Mutations in a minibinder against an iron-sulfur cluster biosynthesis protein

The target was an iron-sulfur cluster biosynthesis family protein from Pseudomonadota, or possibly one domain of it: MNNAKLVIPNCNEFMSIYGFDCEIDDAIQTVKFVNGDERVTLSFDLTVNSVRFLFYRKDCIVVDLYLEGLSELYLDENGNYLSFKFSNGLHILIKLYPQINITGTTLL

The starting design was a 79-residue minibinder: MKRIPADLKAELIDRRTVRIFVNGEELSADDPRLDDVFVDGDDLYVDIDDSVPDGDELIIRVRDKNGSFAIRQKILRPN

Computed backbone of the complex, before any changes:
């Protein structure tokens, strides 16, 4: 059974769907998106199934989340949002348009 | 005792806002599972008693001095 195994989409998938800047360095996959004076950086640690969300507005950090237990990552095929599910039941939704908005059901 | 670095700079955070959760249960300051919340050097640390089993979830919630939001959620592991 491999339904529990998380597969992080490769950089080409992020770039193709969203136009994200994406790179992998030493098992960390980093994805960056900029909309006006807002930006979000996602850093996936492929060895631990963790993700760090950094949301900036005008170069100031507004949200800094480090979460382990990422179990599912859904990429909206139209490039409008991403959603994350964690083993603890937390769901994070990142809407990218018209402005970047990050919401969670439990921690936010 | 498990010492958990929060990777949060103490000078930037409002220590009065620190909240600690284990498996979704908030720990009061005197909970025996919470050995200490402290600053060492520039960084915030949380000491979790060994009675908390591996696999349990630790959440550290804090705001910085401007009210910006930081969370560290970690699955406790054997050393």
């Amino acid at each position: 059974m491999n339904n529990a195994k998380l597969v992080i989409p490769n950089c080409n998938e992020f770039m193709s769907i969203y136009g994200f800047d994406c790179e992998i360095d030493d098992a960390i996959q980093t994805v960056k998106f900029v909309n006006g004076d807002e930006r979000v950086t996602l850093s996936f640690d492929l060895t631990v199934n963790s993700v760090r969300f950094l949301f900036y507005r005008k170069d100031c950090i507004v949200v800094d989340l480090y979460l382990e237990g990422l179990s599912e990552l859904y990429l909206d095929e139209n490039g409008n949002y991403l959603s994350f599910k964690f083993s603890n039941g937390l769901h994070i939704l990142i809407k990218l348009y018209p402005q970047i908005n990050i919401t969670g059901t439990t921690l936010l | 005792m498990k010492r958990i670095p929060a990777d949060l700079k103490a000078e930037l955070i409002d220590r009065r806002t620190v909240r600690i959760f284990v498996n979704g249960e908030e720990l009061s300051a005197d909970d025996p599972r919470l050995d200490d919340v402290f600053v060492d050097g520039d960084d915030l640390y949380v000491d979790i008693d060994d009675s908390v089993p591996d696999g349990d979830e630790l959440i550290i919630r804090v705001r910085d001095k401007n009210g910006s939001f930081a969370i560290r959620q970690k699955i406790l592991r054997p050393n």

The site centred on the target strand from Cys60 to Glu68, with Arg52, Asn88 and the loop from Thr106 to Leu108 nearby. The binder's sixth strand ran alongside it, with binder Phe69, Ile71 and Gln73 making backbone hydrogen bonds to target Asp64, Tyr66 and Glu68. Every structure here, and every gain, loss or lack of change, was computed rather than measured.

Step 1. Binder Glu57 went to Tyr, Ile71 to Phe and Gln73 to Ile. Glu57 had hydrogen-bonded to target Asn88, Ile71 had rested on target Leu65 and Leu107, and the Gln73 side chain had bonded to the backbone of target Glu68. The set was predicted to be severely damaging. No reliable binding pose emerged. Losing the polar contacts may have contributed, but the three effects could not be separated.

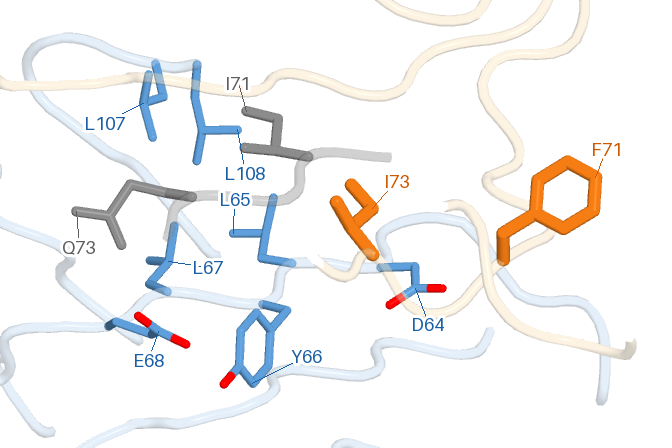
Ile71 to Phe and Gln73 to Ile overlaid on the earlier pose, with old side chains gray, new ones orange, and target residues including Leu65, Glu68 and Leu107 blue. Only one of the repeated predictions is pictured each time, with dashes for its possible hydrogen bonds; a bond that most other predictions lack is treated as absent in the text.

Step 2. The mutations were Arg72 to Gln and Arg77 to Phe. These binder arginines had formed salt bridges with target Asp64 and Glu68, respectively. Heavy damage was predicted, and the binder could not be placed with confidence. Removing both positive charges beside an acidic strand was a plausible cause.

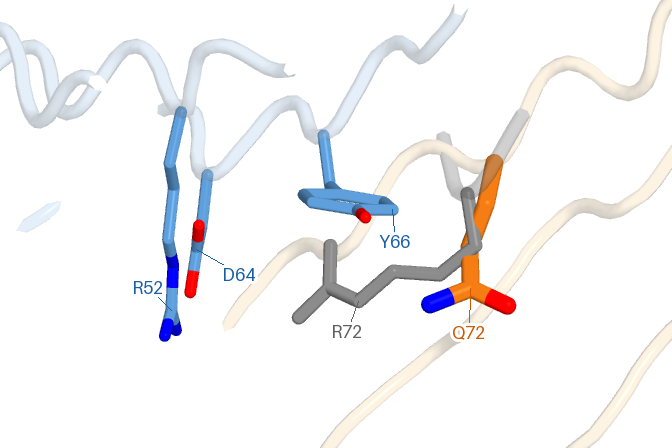
Arg72 to Gln, with target Arg52, Asp64 and Tyr66.

Step 3. Binder Asp64 went to Phe and Arg72 to Ile. The aspartate had made no lasting contact, while Arg72 had touched target Asp64 and Tyr66, close to the positive target Arg52. The pair was predicted to be highly advantageous and became the current lead. Phe64 lay against target Ile61 and Asp64, and Ile72 kept the Tyr66 contact. Binder Phe69 also reached target Val63. New aromatic packing or reduced charge repulsion could have explained the gain.

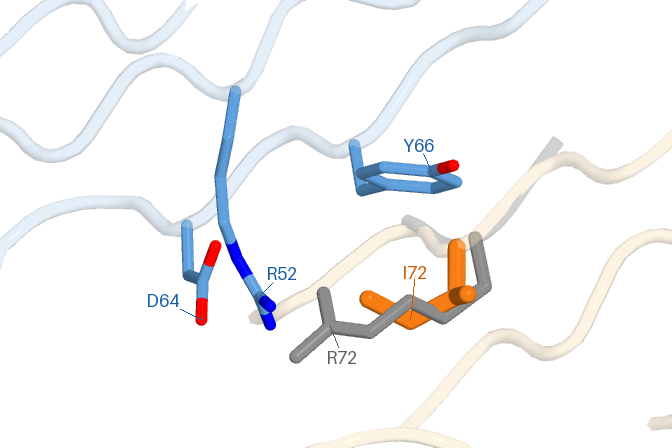
Arg72 to Ile beside target Arg52, Asp64 and Tyr66.

Step 4. Next came Ala6 to Tyr and Ile72 to Val. Ala6 had grazed target Arg52, and Ile72 had leaned on target Tyr66. This variant was predicted to be damaging. Tyr6 gained a hydrogen bond to target Asp64, and Val72 still met Tyr66, so the contacts did not explain the decline.

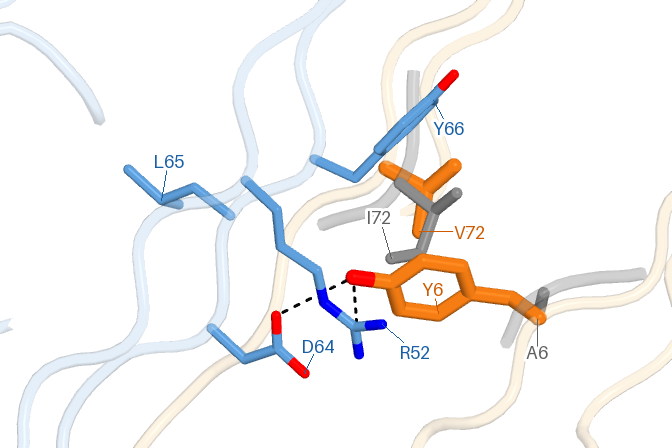
Ala6 to Tyr and Ile72 to Val, with target Arg52, Asp64 and Tyr66.

Step 5. Gln73 to Ala was paired with Lys74 to Ile. Gln73 had lain against target Leu67 and Glu68, and Lys74 against target Tyr66 and Glu68. The predicted damage was large. Ile74 kept both neighbours, but Ala73 retained only its backbone pairing, and binder Ile72 lost contact with target Tyr66. A methyl group probably could not replace the glutamine's packing and side-chain hydrogen bond.

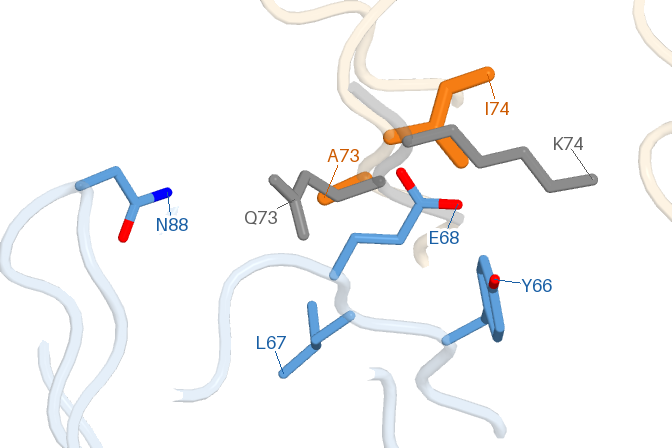
Gln73 to Ala and Lys74 to Ile near target Tyr66, Leu67 and Glu68.

Step 6. This step combined Asn66 to Ser, Gln73 to Ile and Lys74 to Ala. Binder Asn66 had hydrogen-bonded to the backbone of target Ile61, and the other two had covered target Tyr66 through Glu68. Together they were predicted to be very damaging. The modelled complex was uncertain, perhaps because contacts at both ends of the paired strand were disturbed at once.

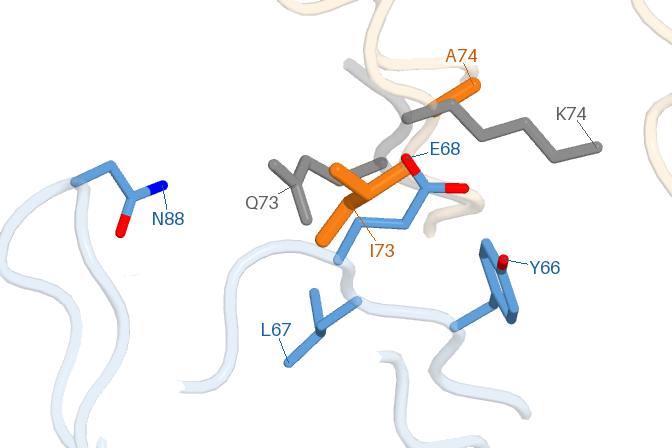
Gln73 to Ile and Lys74 to Ala overlaid on the earlier pose, with target Tyr66, Leu67 and Glu68.

Step 7. Binder Ser68 went to Gly and Ile72 to Arg. Ser68 had bonded to the backbone of target Ile61 and touched target Val62, while Ile72 had met target Tyr66. Predicted to be advantageous, this variant became the current lead. Arg72 regained its salt bridge and hydrogen bond to target Asp64. Gly68 hardly reached the target, but neighbouring Phe69 added backbone pairing with target Val62, possibly helped by glycine's flexibility. The lead now differed from the start only by Phe64 and Gly68, so a large predicted gain did not require removing Arg72.

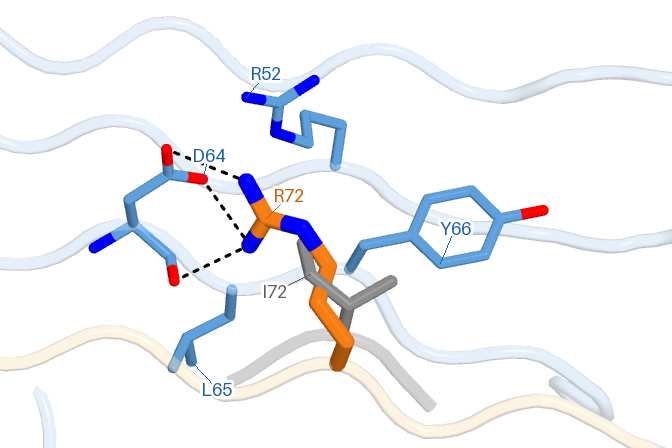
Ile72 to Arg among target Arg52, Asp64, Leu65 and Tyr66.

Step 8. The mutations were Gln73 to Ala and Lys74 to Arg, at positions that had contacted target Tyr66, Leu67 and Glu68. They were predicted to be severely damaging, leaving no dependable pose. Position 74 stayed positive this time, which made the missing glutamine the likelier cause, although it was not changed alone.

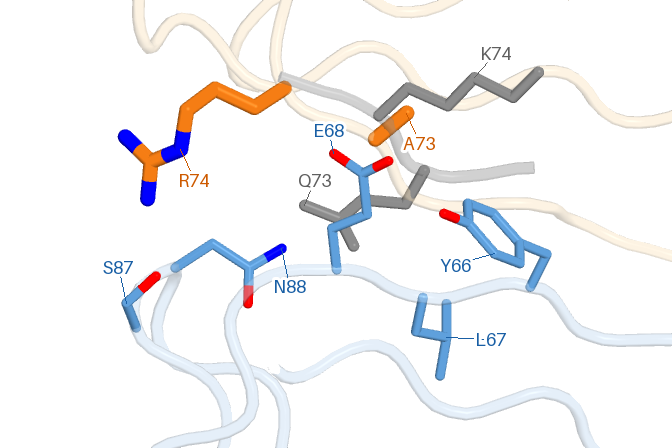
Gln73 to Ala and Lys74 to Arg overlaid on the earlier pose, with target Tyr66, Glu68 and Asn88.

Step 9. Binder Arg16 went to Ser, Ile59 to Thr and Arg61 to Lys. In the current lead only Arg61 had held steady contacts, with the backbone of target Leu107 and with target Leu108. The trio was predicted to be advantageous and was carried forward. Lys61 bonded to the backbone of target Thr106 and lay on Leu107, while Ser16 and Thr59 made no lasting contact. Binder Ile71 also reached target Leu67, and Gln73 bonded to target Asn88. The shorter lysine may have let the interface settle more closely, though its share was not isolated.

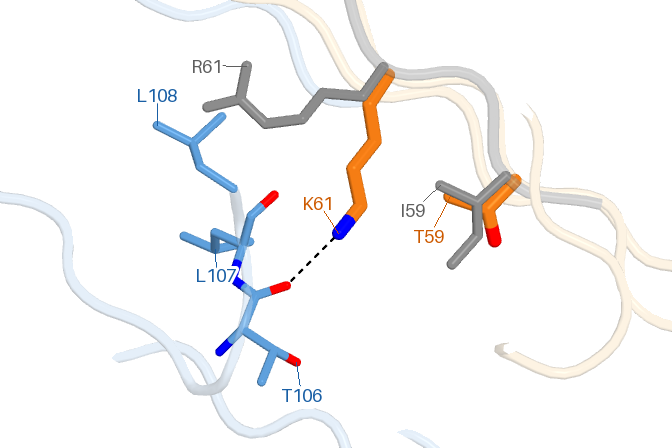
Arg61 to Lys and Ile59 to Thr, with target Thr106, Leu107 and Leu108.

Step 10. Arg72 to Leu came with Gln73 to Tyr. Arg72 had engaged target Asp64 and Tyr66, and Gln73 had hydrogen-bonded to target Glu68 and Asn88. The effect was predicted to be strongly damaging. The binder took a different pose, with Leu72 on target Val63 and Tyr73 on target Ile61 and Val62. The original polar pair probably helped set how the two strands lined up.

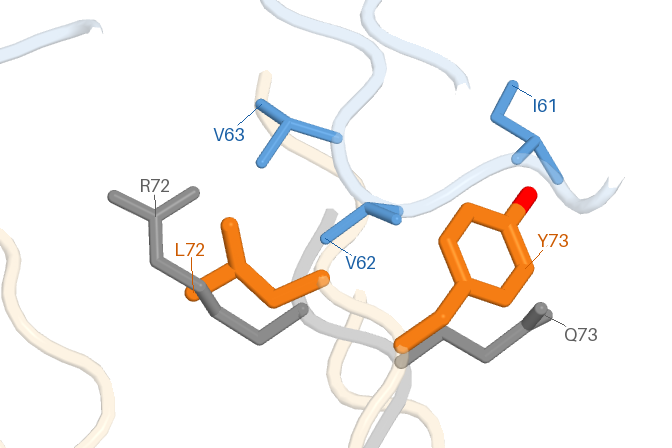
Gln73 to Tyr and Arg72 to Leu near target Ile61, Val62 and Val63, with the old binder overlaid on the new pose.

Step 11. Binder Arg63 went to Leu and Asn66 to Glu. Arg63 had brushed target Leu108, and Asn66 had bonded to the backbone of target Ile61. The pair was predicted to be tolerated, with essentially no change, and the current lead was kept. Neither new residue held a steady contact, suggesting that these peripheral interactions contributed little.

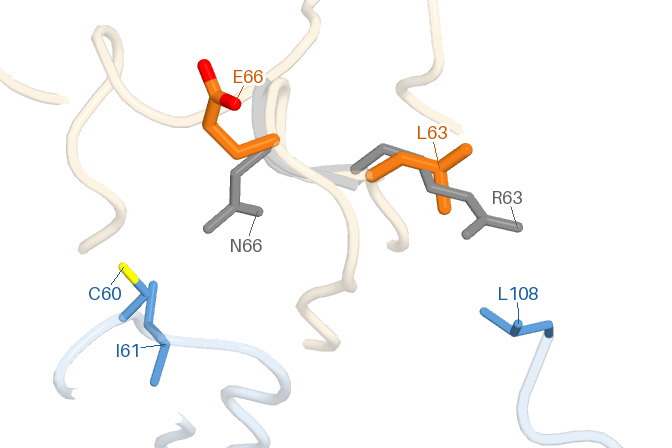
Asn66 to Glu and Arg63 to Leu, with target Cys60, Ile61 and Leu108.

Step 12. Ile71 to Arg was combined with Arg77 to Tyr. Ile71 had nestled among target Leu65, Leu67 and Leu107, and Arg77 had paired with target Glu68. Severe damage was predicted, and no trustworthy complex resulted. A charge among leucines would be costly to bury, and the loss of the salt bridge may have added to the cost.

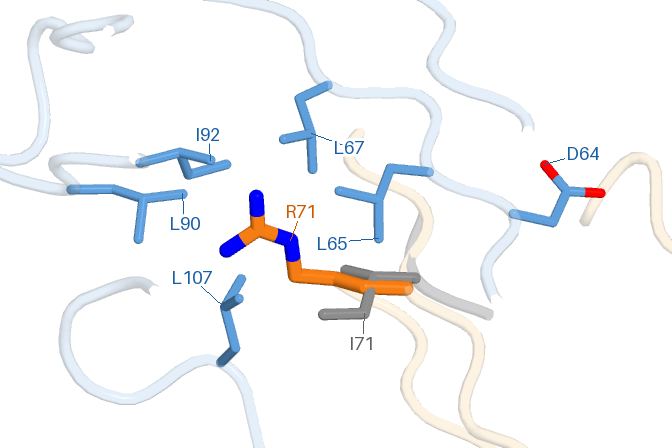
Ile71 to Arg overlaid on the earlier pose, with target Leu65, Leu67, Leu90 and Leu107.

Step 13. Binder Phe64 went to Leu and Phe69 to Asp. Phe64 had covered target Ile61 and Asp64, and Phe69 had touched target Val63, Leu65 and Leu108. The change was predicted to be damaging. Leu64 reached only Ile61, and Asp69 kept its backbone pairing but none of the side-chain packing. Strand pairing apparently could not make up for the lost nonpolar cover.

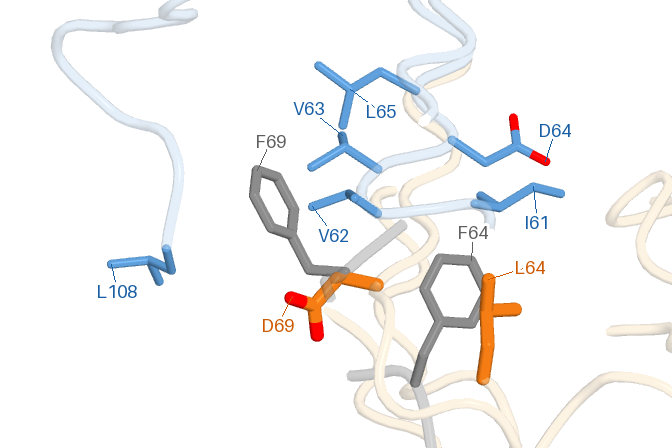
Phe69 to Asp and Phe64 to Leu, with target Ile61, Val63, Leu65 and Leu108.

Step 14. The mutations were Lys61 to Leu and Phe64 to Val. Lys61 had contacted target Thr106 and Leu107, and Phe64 had spanned target Ile61 and Asp64. The prediction was for a damaging effect. Binder Leu61, whose side chain cannot hydrogen-bond, held no steady contact, and Val64 touched only target Ile61. Either loss could have been responsible.

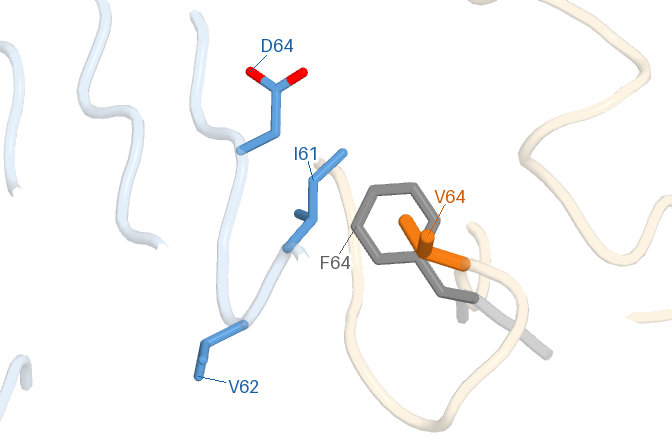
Phe64 to Val beside target Ile61, Val62 and Asp64.

Step 15. Phe69 to Leu accompanied Gln73 to Arg. Phe69 had sat against target Val63, Leu65 and Leu108, while Gln73 had bonded to target Glu68 and Asn88. This was predicted to be highly damaging, and the binder's placement became uncertain. Arginine is longer than glutamine and lacks its hydrogen-bond acceptor, which may have spoiled the fit, while leucine offered less surface than the ring.

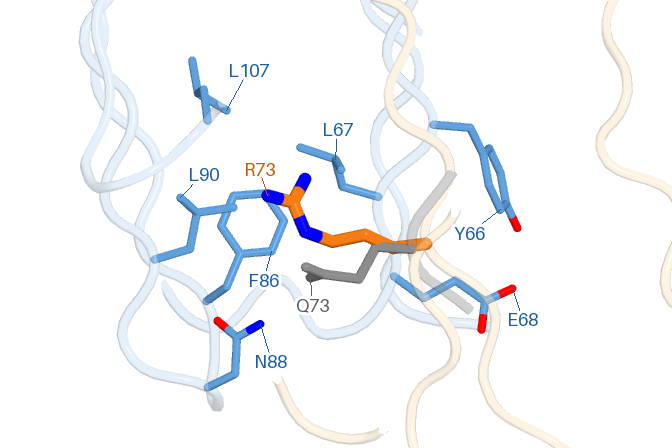
Gln73 to Arg overlaid on the earlier pose, with target Leu67, Glu68, Phe86 and Asn88.

Step 16. Binder Arg19 went to Lys and Arg63 to Gln. Both had only skimmed target Leu108. The mutations were predicted to be tolerated, roughly neutral in effect, and were not carried forward. Neither replacement made a lasting contact, and there had probably been little to lose.

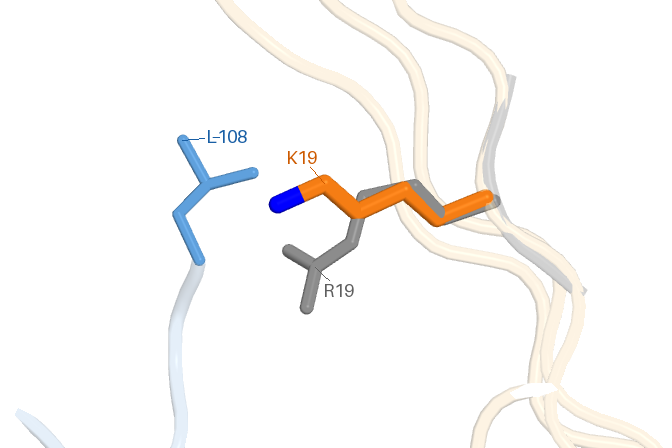
Arg19 to Lys, with target Leu108.

Step 17. Phe69 to Asp was joined by Ile71 to Phe. Between them, the old residues had covered target Val63, Leu65, Leu67, Leu107 and Leu108. The combination was predicted to be damaging. Asp69 again kept only its backbone bonds, while Phe71 touched target Leu65, Leu67 and Leu108. Binder Lys61 and Gln73 lost their side-chain bonds to the target backbone. The larger ring seemed to find room, but it may have displaced its neighbours and did not compensate for the uncovered patch.

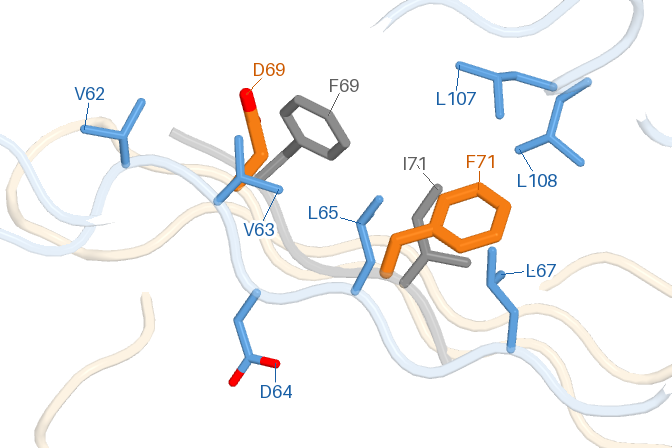
Ile71 to Phe and Phe69 to Asp, with target Val63, Leu65, Leu67 and Leu108.

The best design overall was the lead from step 9: MKRIPADLKAELIDRSTVRIFVNGEELSADDPRLDDVFVDGDDLYVDIDDSVPDGDELTIKVRFKNGGFAIRQKILRPN

It differed from the start by Arg16 to Ser, Ile59 to Thr, Arg61 to Lys, Asp64 to Phe and Ser68 to Gly. Together these were predicted to be highly advantageous, and the interface was modelled with confidence.

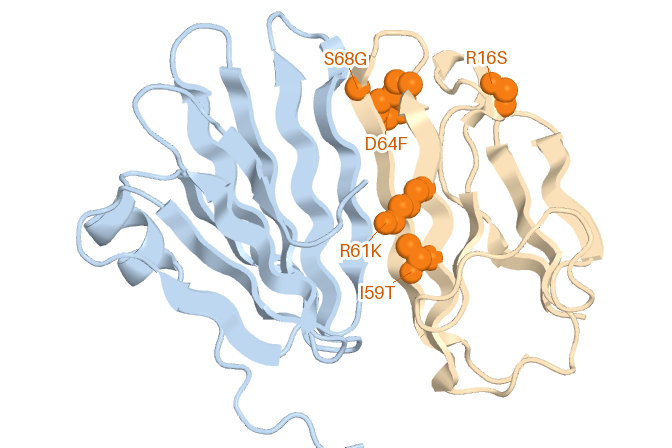
The final complex, with the target pale blue, the binder pale orange, and side chains that differ from the start as orange spheres.

Against this target, the predictions favored a binder strand that paired its backbone with target Val62 through Glu68, using binder positions 69, 71 and 73. Positions 69 and 71 did best with hydrophobic side chains, Phe and Ile, against the target's leucine-rich patch. Position 73 did best with Gln, which touched target Leu67 while hydrogen-bonding to target Glu68 and Asn88. Every variant that replaced it fared far worse, although each carried other mutations too.

Around that core, the favored designs had Phe at binder position 64 over target Ile61, Gly at 68, and Lys at 61 reaching the backbone of target Thr106. Binder Arg72, Lys74 and Arg77 complemented target Asp64 and Glu68, though position 72 also accepted Ile. Binder positions 19, 63 and 66 appeared to allow variation. The predictions argued against charges at 69 or 71, smaller aliphatic residues in place of Phe64, aromatic replacements for Arg77, and giving up Gln73.